The target is a YceI family protein from Flavobacteriales.

Target sequence: MKNLLYLFSLIFLPGILFSQSSFDLEKSKIKWTGKKITTESHWGSLYFSEANLFFDGLDLIKGKFIVDMNSMTVDDIQGRGKERLENHLRNDDFFGVSNHKEAILEFDSKSELSNGEYSVDANLTIKGITNPVVFKLKPKGDSYTANLIFDRTKFNVNYRSGNFFENLGDRLILDEVELAVTLVK

Starting binder sequence: QKYPSYQDLKDAMMDEFDEVADAMKANGASEKEIEKALKKVAKKFASSEEQYQELLKEVNEFLFFRP

The predicted pose of the binder on its target:
Amino acid sequence: MKNLLYLFSLIFLPGILFSQSSFDLEKSKIKWTGKKITTESHWGSLYFSEANLFFDGLDLIKGKFIVDMNSMTVDDIQGRGKERLENHLRNDDFFGVSNHKEAILEFDSKSELSNGEYSVDANLTIKGITNPVVFKLKPKGDSYTANLIFDRTKFNVNYRSGNFFENLGDRLILDEVELAVTLVK
Amino acid sequence: QKYPSYQDLKDAMMDEFDEVADAMKANGASEKEIEKALKKVAKKFASSEEQYQELLKEVNEFLFFRP
């Protein structure tokens, strides 16, 4: 009986604090921004279907985020232009949402809090293609923010890319997509 | 035909852009030929030269993206 009490004591030792932060899927959001070569931009929203971080004390040790690609909206324009651009972004020439309903970001590596932020090395999967990405994750109370940039051509999103289509004139779309992420409990 | 708002005018014009572009693509028209036709549609919807120049921005936007 004494050995069983020691076992339970070890489970509750101070300084061993594994925790999970699960985020509110409606209040948490991604703002995407795409830019034309002329620097004009469009922007909109994406939402998570799963959003979790895992900690050992203050150390970030694991994360998993699933994005519902059907949640994608264009927010900077209205009416038929909005609808048309949303349909374009869902087409196979772009994100191919009918066949790739989820984008996934995940990591299983330690990151220490330094200068008020975490540096995270993660795997991003879009259109079933996985590539490494690096980003900063910034705590703000119980919330987190992050800014991530990815090259869409590494995920087979090649529409009007200067690297894949010649003779497009001024109608080129920059390969970099900017994501501004807010995670709210 | 008059429209309740500038957005309603643009929406009606974009619907006609889709109809014209789809028909022309089915007949093998080039993007350059489609652009010329869409500029004529924009001219039809415009009530002034100033509005026409603004609507030409929508022709360019339409050619950037495909449904």
């Amino acid at each position: 009986m004494k050995n069983l009490l020691y076992l339970f004591s070890l489970i509750f030792l101070p300084g061993i604090l594994f925790s999970q932060s699960s985020f509110d899927l409606e209040k948490s959001k991604i703002k995407w921004t795409g830019k034309k070569i002329t620097t004009e931009s469009h922007w909109g929203s994406l939402y998570f279907s799963e959003a979790n971080l895992f900690f050992d004390g203050l150390d970030l040790i694991k994360g998993k985020f699933i994005v519902d690609m059907n949640s994608m909206t264009v927010d900077d324009i209205q009416g038929r232009g909005k609808e048309r651009l949303e349909n374009h972004l869902r087409n196979d020439d772009f994100f191919g949402v009918s066949n790739h309903k989820e984008a996934i970001l995940e990591f299983d590596s330690k990151s220490e809090l330094s200068n008020g932020e975490y540096s995270v090395d993660a795997n991003l999967t879009i259109k079933g293609i996985t590539n490494p990405v690096v980003f900063k994750l910034k705590p703000k109370g119980d919330s987190y923010t992050a800014n991530l940039i990815f090259d869409r051509t590494k995920f087979n999103v090649n529409y009007r890319s200067g690297n894949f289509f010649e003779n497009l004139g001024d109608r080129l779309i920059l390969d970099e997509v900017e994501l501004a992420v807010t995670l709210v409990k | 035909q008059k429209y309740p708002s500038y957005q309603d005018l643009k929406d009606a014009m974009m619907d006609e852009f889709d109809e014209v572009a789809d028909a022309m693509k089915a007949n093998g028209a080039s993007e350059k030929e489609i652009e010329k036709a869409l500029k004529k549609v924009a001219k039809k919807f415009a009530s002034s030269e100033e509005q026409y120049q603004e609507l030409l921005k929508e022709v360019n936007e339409f050619l950037f993206f495909r449904p």

All structures and effects described here come from computational prediction, and none has been measured.

The first design makes the substitution F65W in the binder's C-terminal loop, and predicted affinity is essentially unchanged. F65 rests against the target's K36, H42, L85, H88 and I173. Tryptophan keeps most of these, trades K36 for Y159 and adds a backbone hydrogen bond to R84. The site seems to have room for a larger ring, but the starting binder remains the parent.

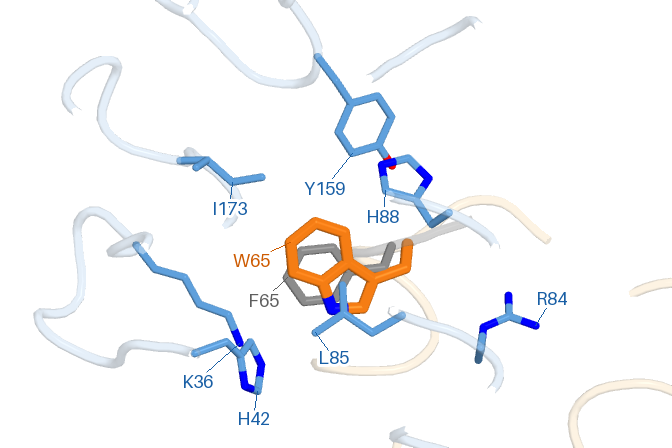
F65W near the target's H42, L85, H88 and I173, with the old side chain in gray, the new one in orange and target residues in blue. Each close-up shows one of several predicted models, with close polar atoms joined by dashes; only those that persist from model to model count as bonds in the text.

Next door, R66S comes out level in the prediction. The arginine only grazes the target, while serine makes a backbone hydrogen bond to the target's Y159. The long, charged side chain appears dispensable, and the parent stays.

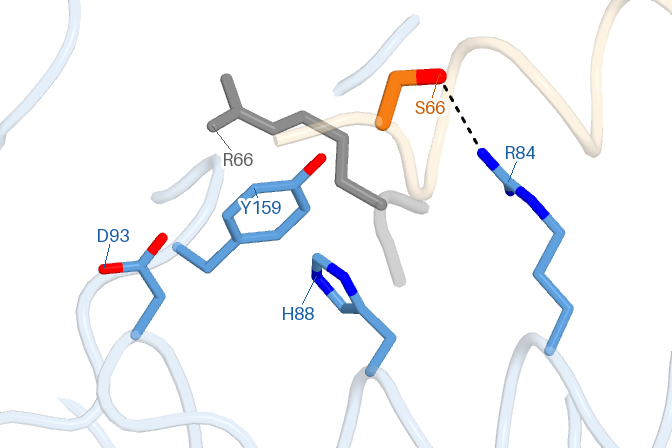
R66S with the target's R84, H88, D93 and Y159.

With F65L, predicted affinity decreases sharply. The model cannot place this binder reliably, so there are no new contacts to read. Leucine is hydrophobic, but probably lacks the broad, flat surface this site takes.

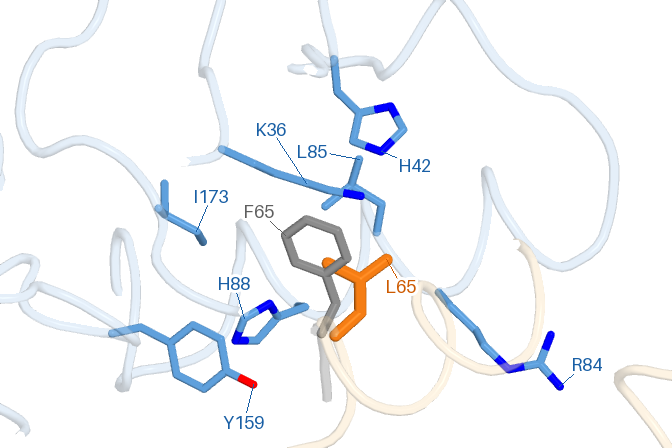
F65L among the target's K36, H42, L85, H88 and I173.

F65M also falls far behind in the prediction. Methionine touches the target's L85 and H88 but gives up K36, H42 and I173, and the binder's F62 loses its backbone hydrogen bond to R84. A flexible chain seems a poor stand-in for an aromatic ring.

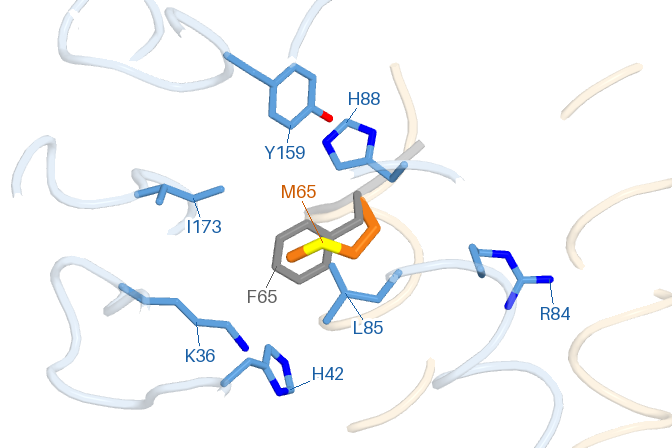
F65M beside the target's H42, L85, H88 and I173.

N60D, in the binder's third helix, is predicted to strengthen binding. Asparagine hydrogen-bonds to the target's R171, and aspartate turns that into a salt bridge. The likely benefit is a complementary charge with almost no change in shape. This design becomes the parent.

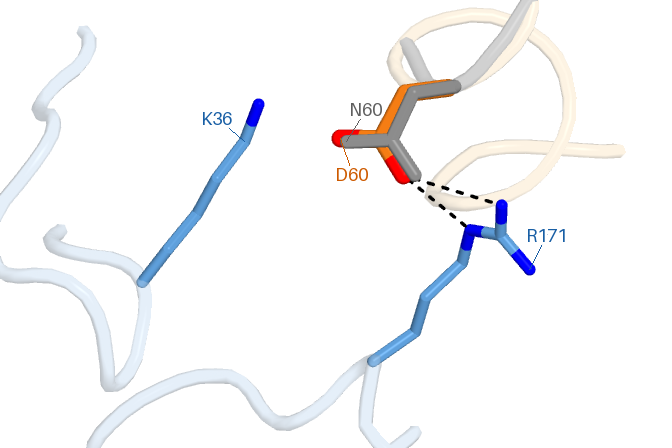
N60D with the target's K36 and R171.

In the same helix, L63S underperforms badly in silico. Leucine lies against the target's R171 while its backbone hydrogen-bonds to R160, and the serine design has no dependable binding mode. Serine may be too short to cover the arginine, and it is also less inclined to form a helix.

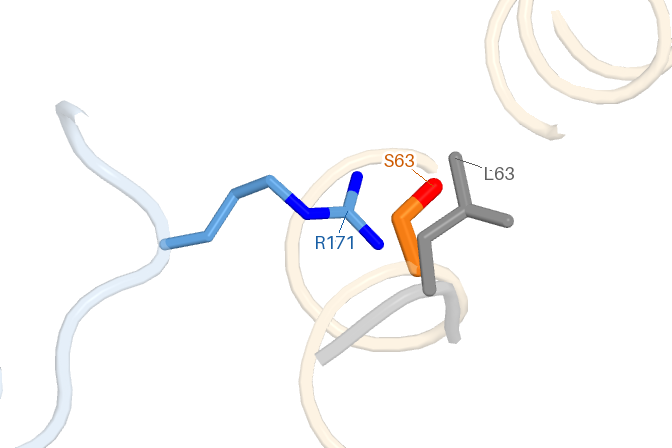
L63S beside the target's R171.

Combining F62Q and L63E makes the modelled interaction much weaker. In the parent, these binder residues lean on the target's R84 and R171, respectively. The new complex is too uncertain to interpret. Losing hydrophobic cover for the arginines could be responsible, but neither substitution can be singled out.

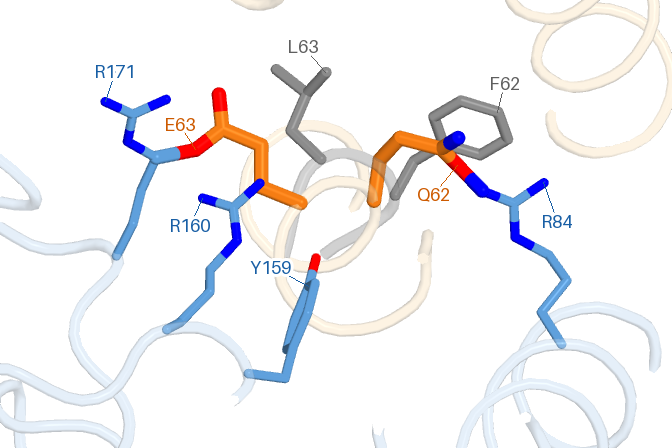
F62Q and L63E with the target's R84, Y159, R160 and R171.

L63Q leaves predicted affinity about where it was. Like leucine, glutamine lies along the target's R171 and keeps the backbone bond to R160. Set beside serine, this suggests that length or helix preference matters more here than hydrophobicity. The parent keeps its leucine.

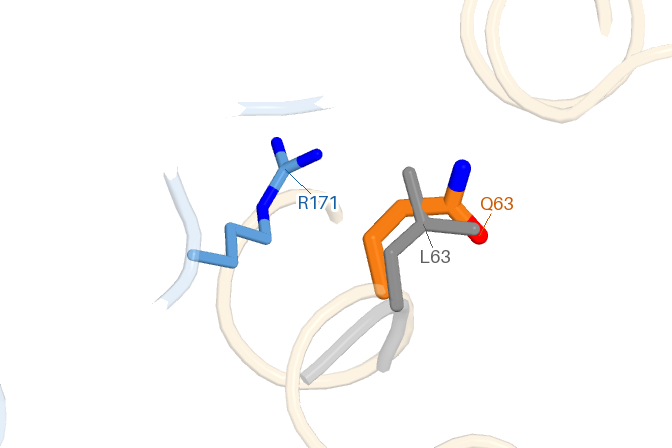
L63Q beside the target's R171.

D60Q is predicted to weaken binding substantially. The salt bridge to the target's R171 disappears, and glutamine finds no lasting partner. The binder's E31 also switches from R160 to R171. Since neutral asparagine could still bond to R171, glutamine's extra length probably matters along with the lost charge.

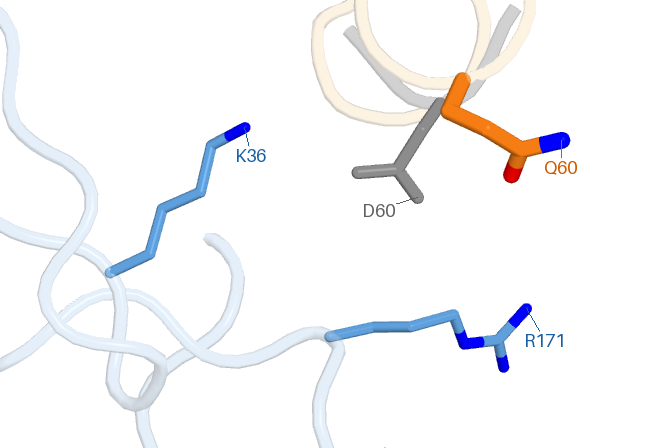
D60Q with the target's K36 and R171.

The design pairing L63I with F65H comes out behind in the prediction. Isoleucine preserves leucine's contacts. Histidine touches the target's L85 and hydrogen-bonds to H88, but loses K36, H42 and I173. That points toward the smaller, more polar ring, although the two substitutions are not tested separately.

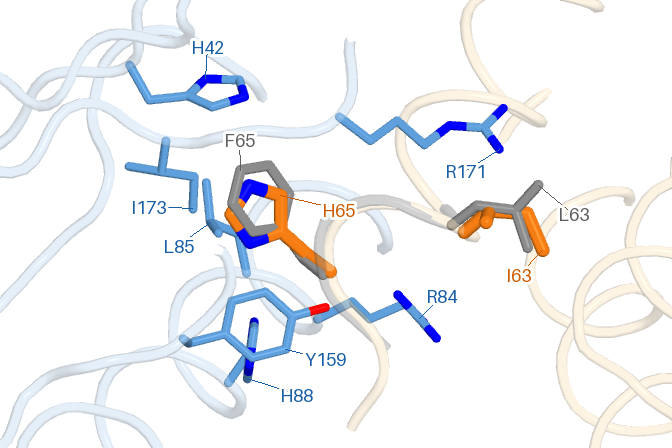
L63I and F65H with the target's R171, L85 and H88.

At the binder's last residue, P67I decreases predicted affinity. Proline only brushes the target's R84 and N91, and isoleucine is just as loosely engaged near H88, N91 and D93. The contacts do not explain the drop, though proline may help by restraining the tail.

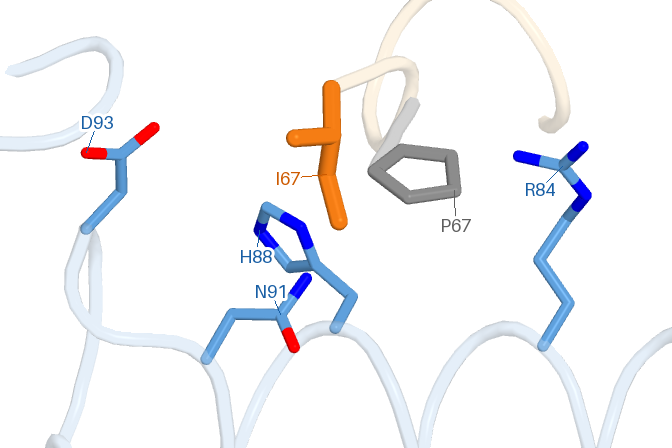
P67I near the target's R84, H88, N91 and D93.

Over in the binder's first helix, D11L makes the modelled interaction far weaker. Aspartate sits against the target's R80 and hydrogen-bonds to its backbone. Leucine's side chain cannot make that bond, which may be why the model finds no convincing placement for the binder.

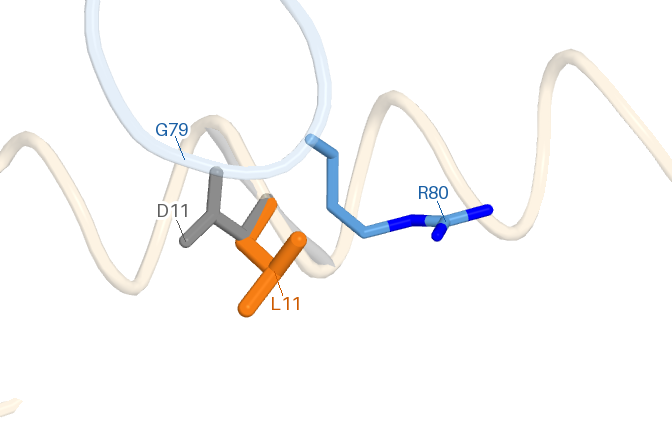
D11L, laid onto the parent's pose, with the target's G79 and R80.

D15W together with F64Q underperforms by a wide margin in silico. In the parent, D15 forms a salt bridge with the target's R80, and F64 nestles among K36, R160, R171, L172 and I173. The design removes both the charge and the ring and yields no trustworthy complex. Either loss could be to blame.

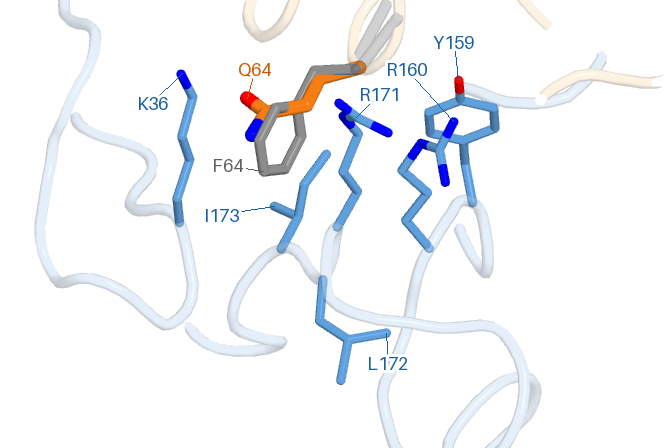
F64Q, laid onto the parent's pose, with the target's K36, R160, R171, L172 and I173.

For E61Y, predicted affinity decreases steeply. The glutamate in the binder's third helix forms a salt bridge with the target's K36 and a hydrogen bond with H42. The tyrosine design's position is uncertain, but a bulky, neutral ring is plausibly a poor match for those polar partners.

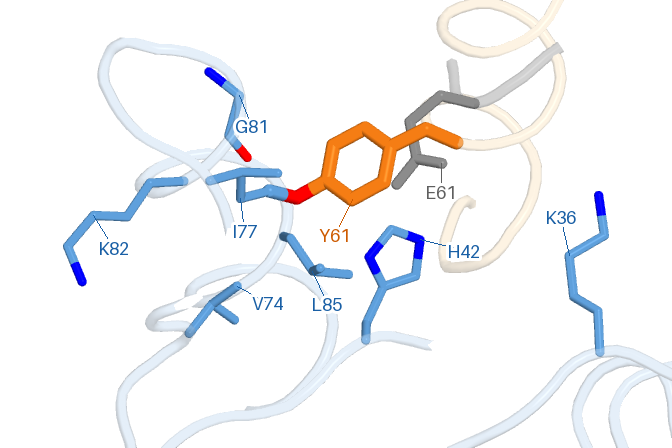
E61Y with the target's K36, H42, I77 and L85.

F62H with F64E is predicted to weaken binding severely, and again no reliable arrangement emerges. The parent's rings meet the target's R84 and the patch around R171 and I173. Glutamate might seem suited to such basic surroundings, but any attraction apparently fails to make up for replacing both phenylalanines. Their separate costs are unknown.

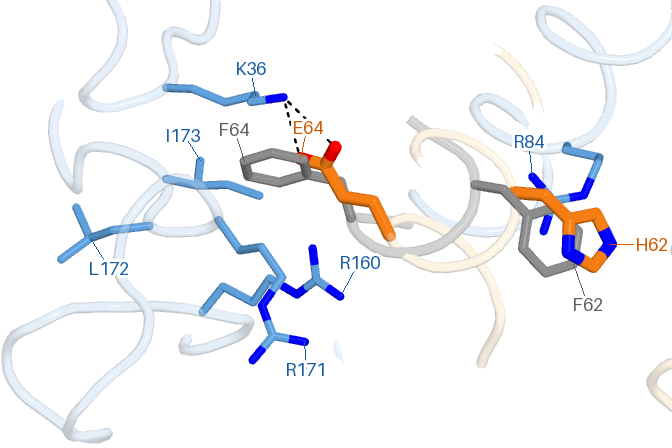
F62H and F64E with the target's K36, R84, R160, R171 and I173.

F65Y performs on a par with the parent in silico. Tyrosine loses the target's K36 but keeps H42, L85, H88, I173 and the backbone bond to R84. This fits a preference for a large aromatic ring, with no evident gain from the hydroxyl. The parent is unchanged.

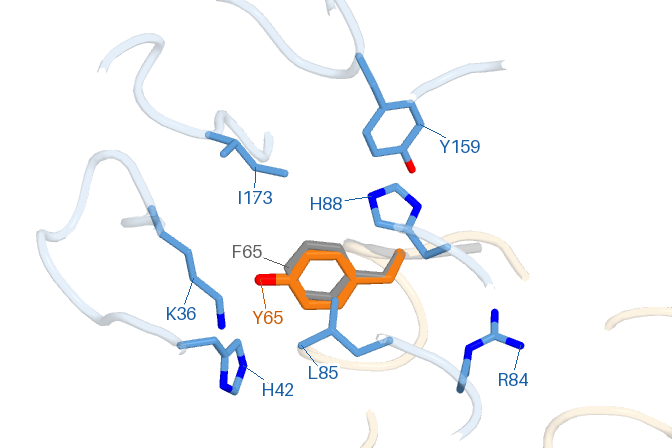
F65Y among the target's H42, R84, L85, H88 and I173.

M14Y combined with F65W comes out ahead in the prediction. In the binder's first helix, tyrosine keeps methionine's contact with the target's R80 and extends to G81. Tryptophan leaves K36 and H42 and reaches F94 and Y159, while retaining L85, H88 and I173. F65W alone made little difference on the starting binder, which hints at a role for Y14. However, M14Y is never tested alone and D60 is now present, so the gain belongs to the pair. Both are kept.

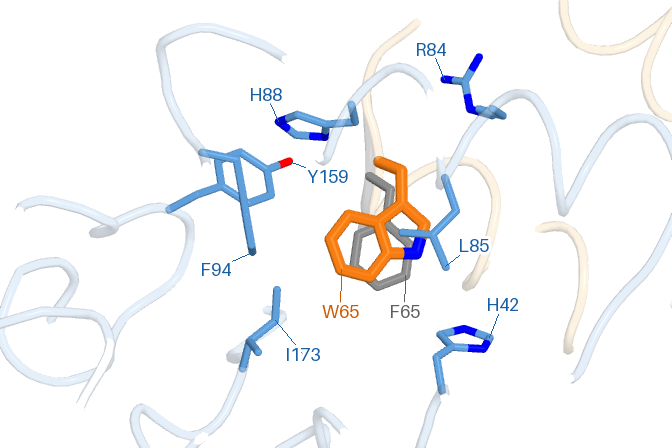
F65W with the target's L85, H88, F94, Y159 and I173.

That design is the best overall. It carries M14Y, N60D and F65W, and its predicted affinity is far higher than the starting binder's.

Final binder sequence: QKYPSYQDLKDAMYDEFDEVADAMKANGASEKEIEKALKKVAKKFASSEEQYQELLKEVDEFLFWRP

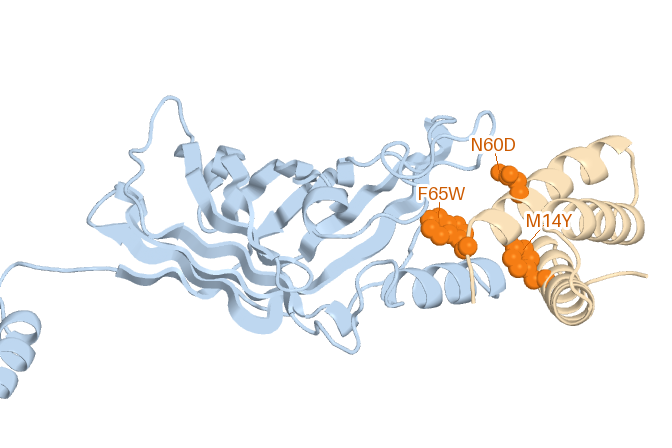
The final complex, with the target in pale blue, the binder in pale orange and the side chains that differ from the start as orange spheres.

Against this target, the predictions favor acidic side chains facing its basic residues, with aromatic rings packed alongside. Binder positions 60 to 65 form the heart of the interface. Position 60 does best with aspartate against the target's R171, and 61 favors glutamate for K36 and H42. Phenylalanines at 62 and 64 are worth keeping, though they were only replaced in double substitutions. Position 63 accepts leucine or glutamine, while 65 calls for phenylalanine, tyrosine or tryptophan against the target's L85, H88 and I173.

In the binder's first helix, D11, Y14, D15 and D18 gather around the target's R80, and in the second, E31 and E35 pair with R160 and R171. Position 66 tolerates serine, but proline fares better than isoleucine at 67. The predictions argue against leucine or methionine at 65, serine at 63, glutamine at 60, and trading the acids at 11 or 61 for bulky, uncharged side chains.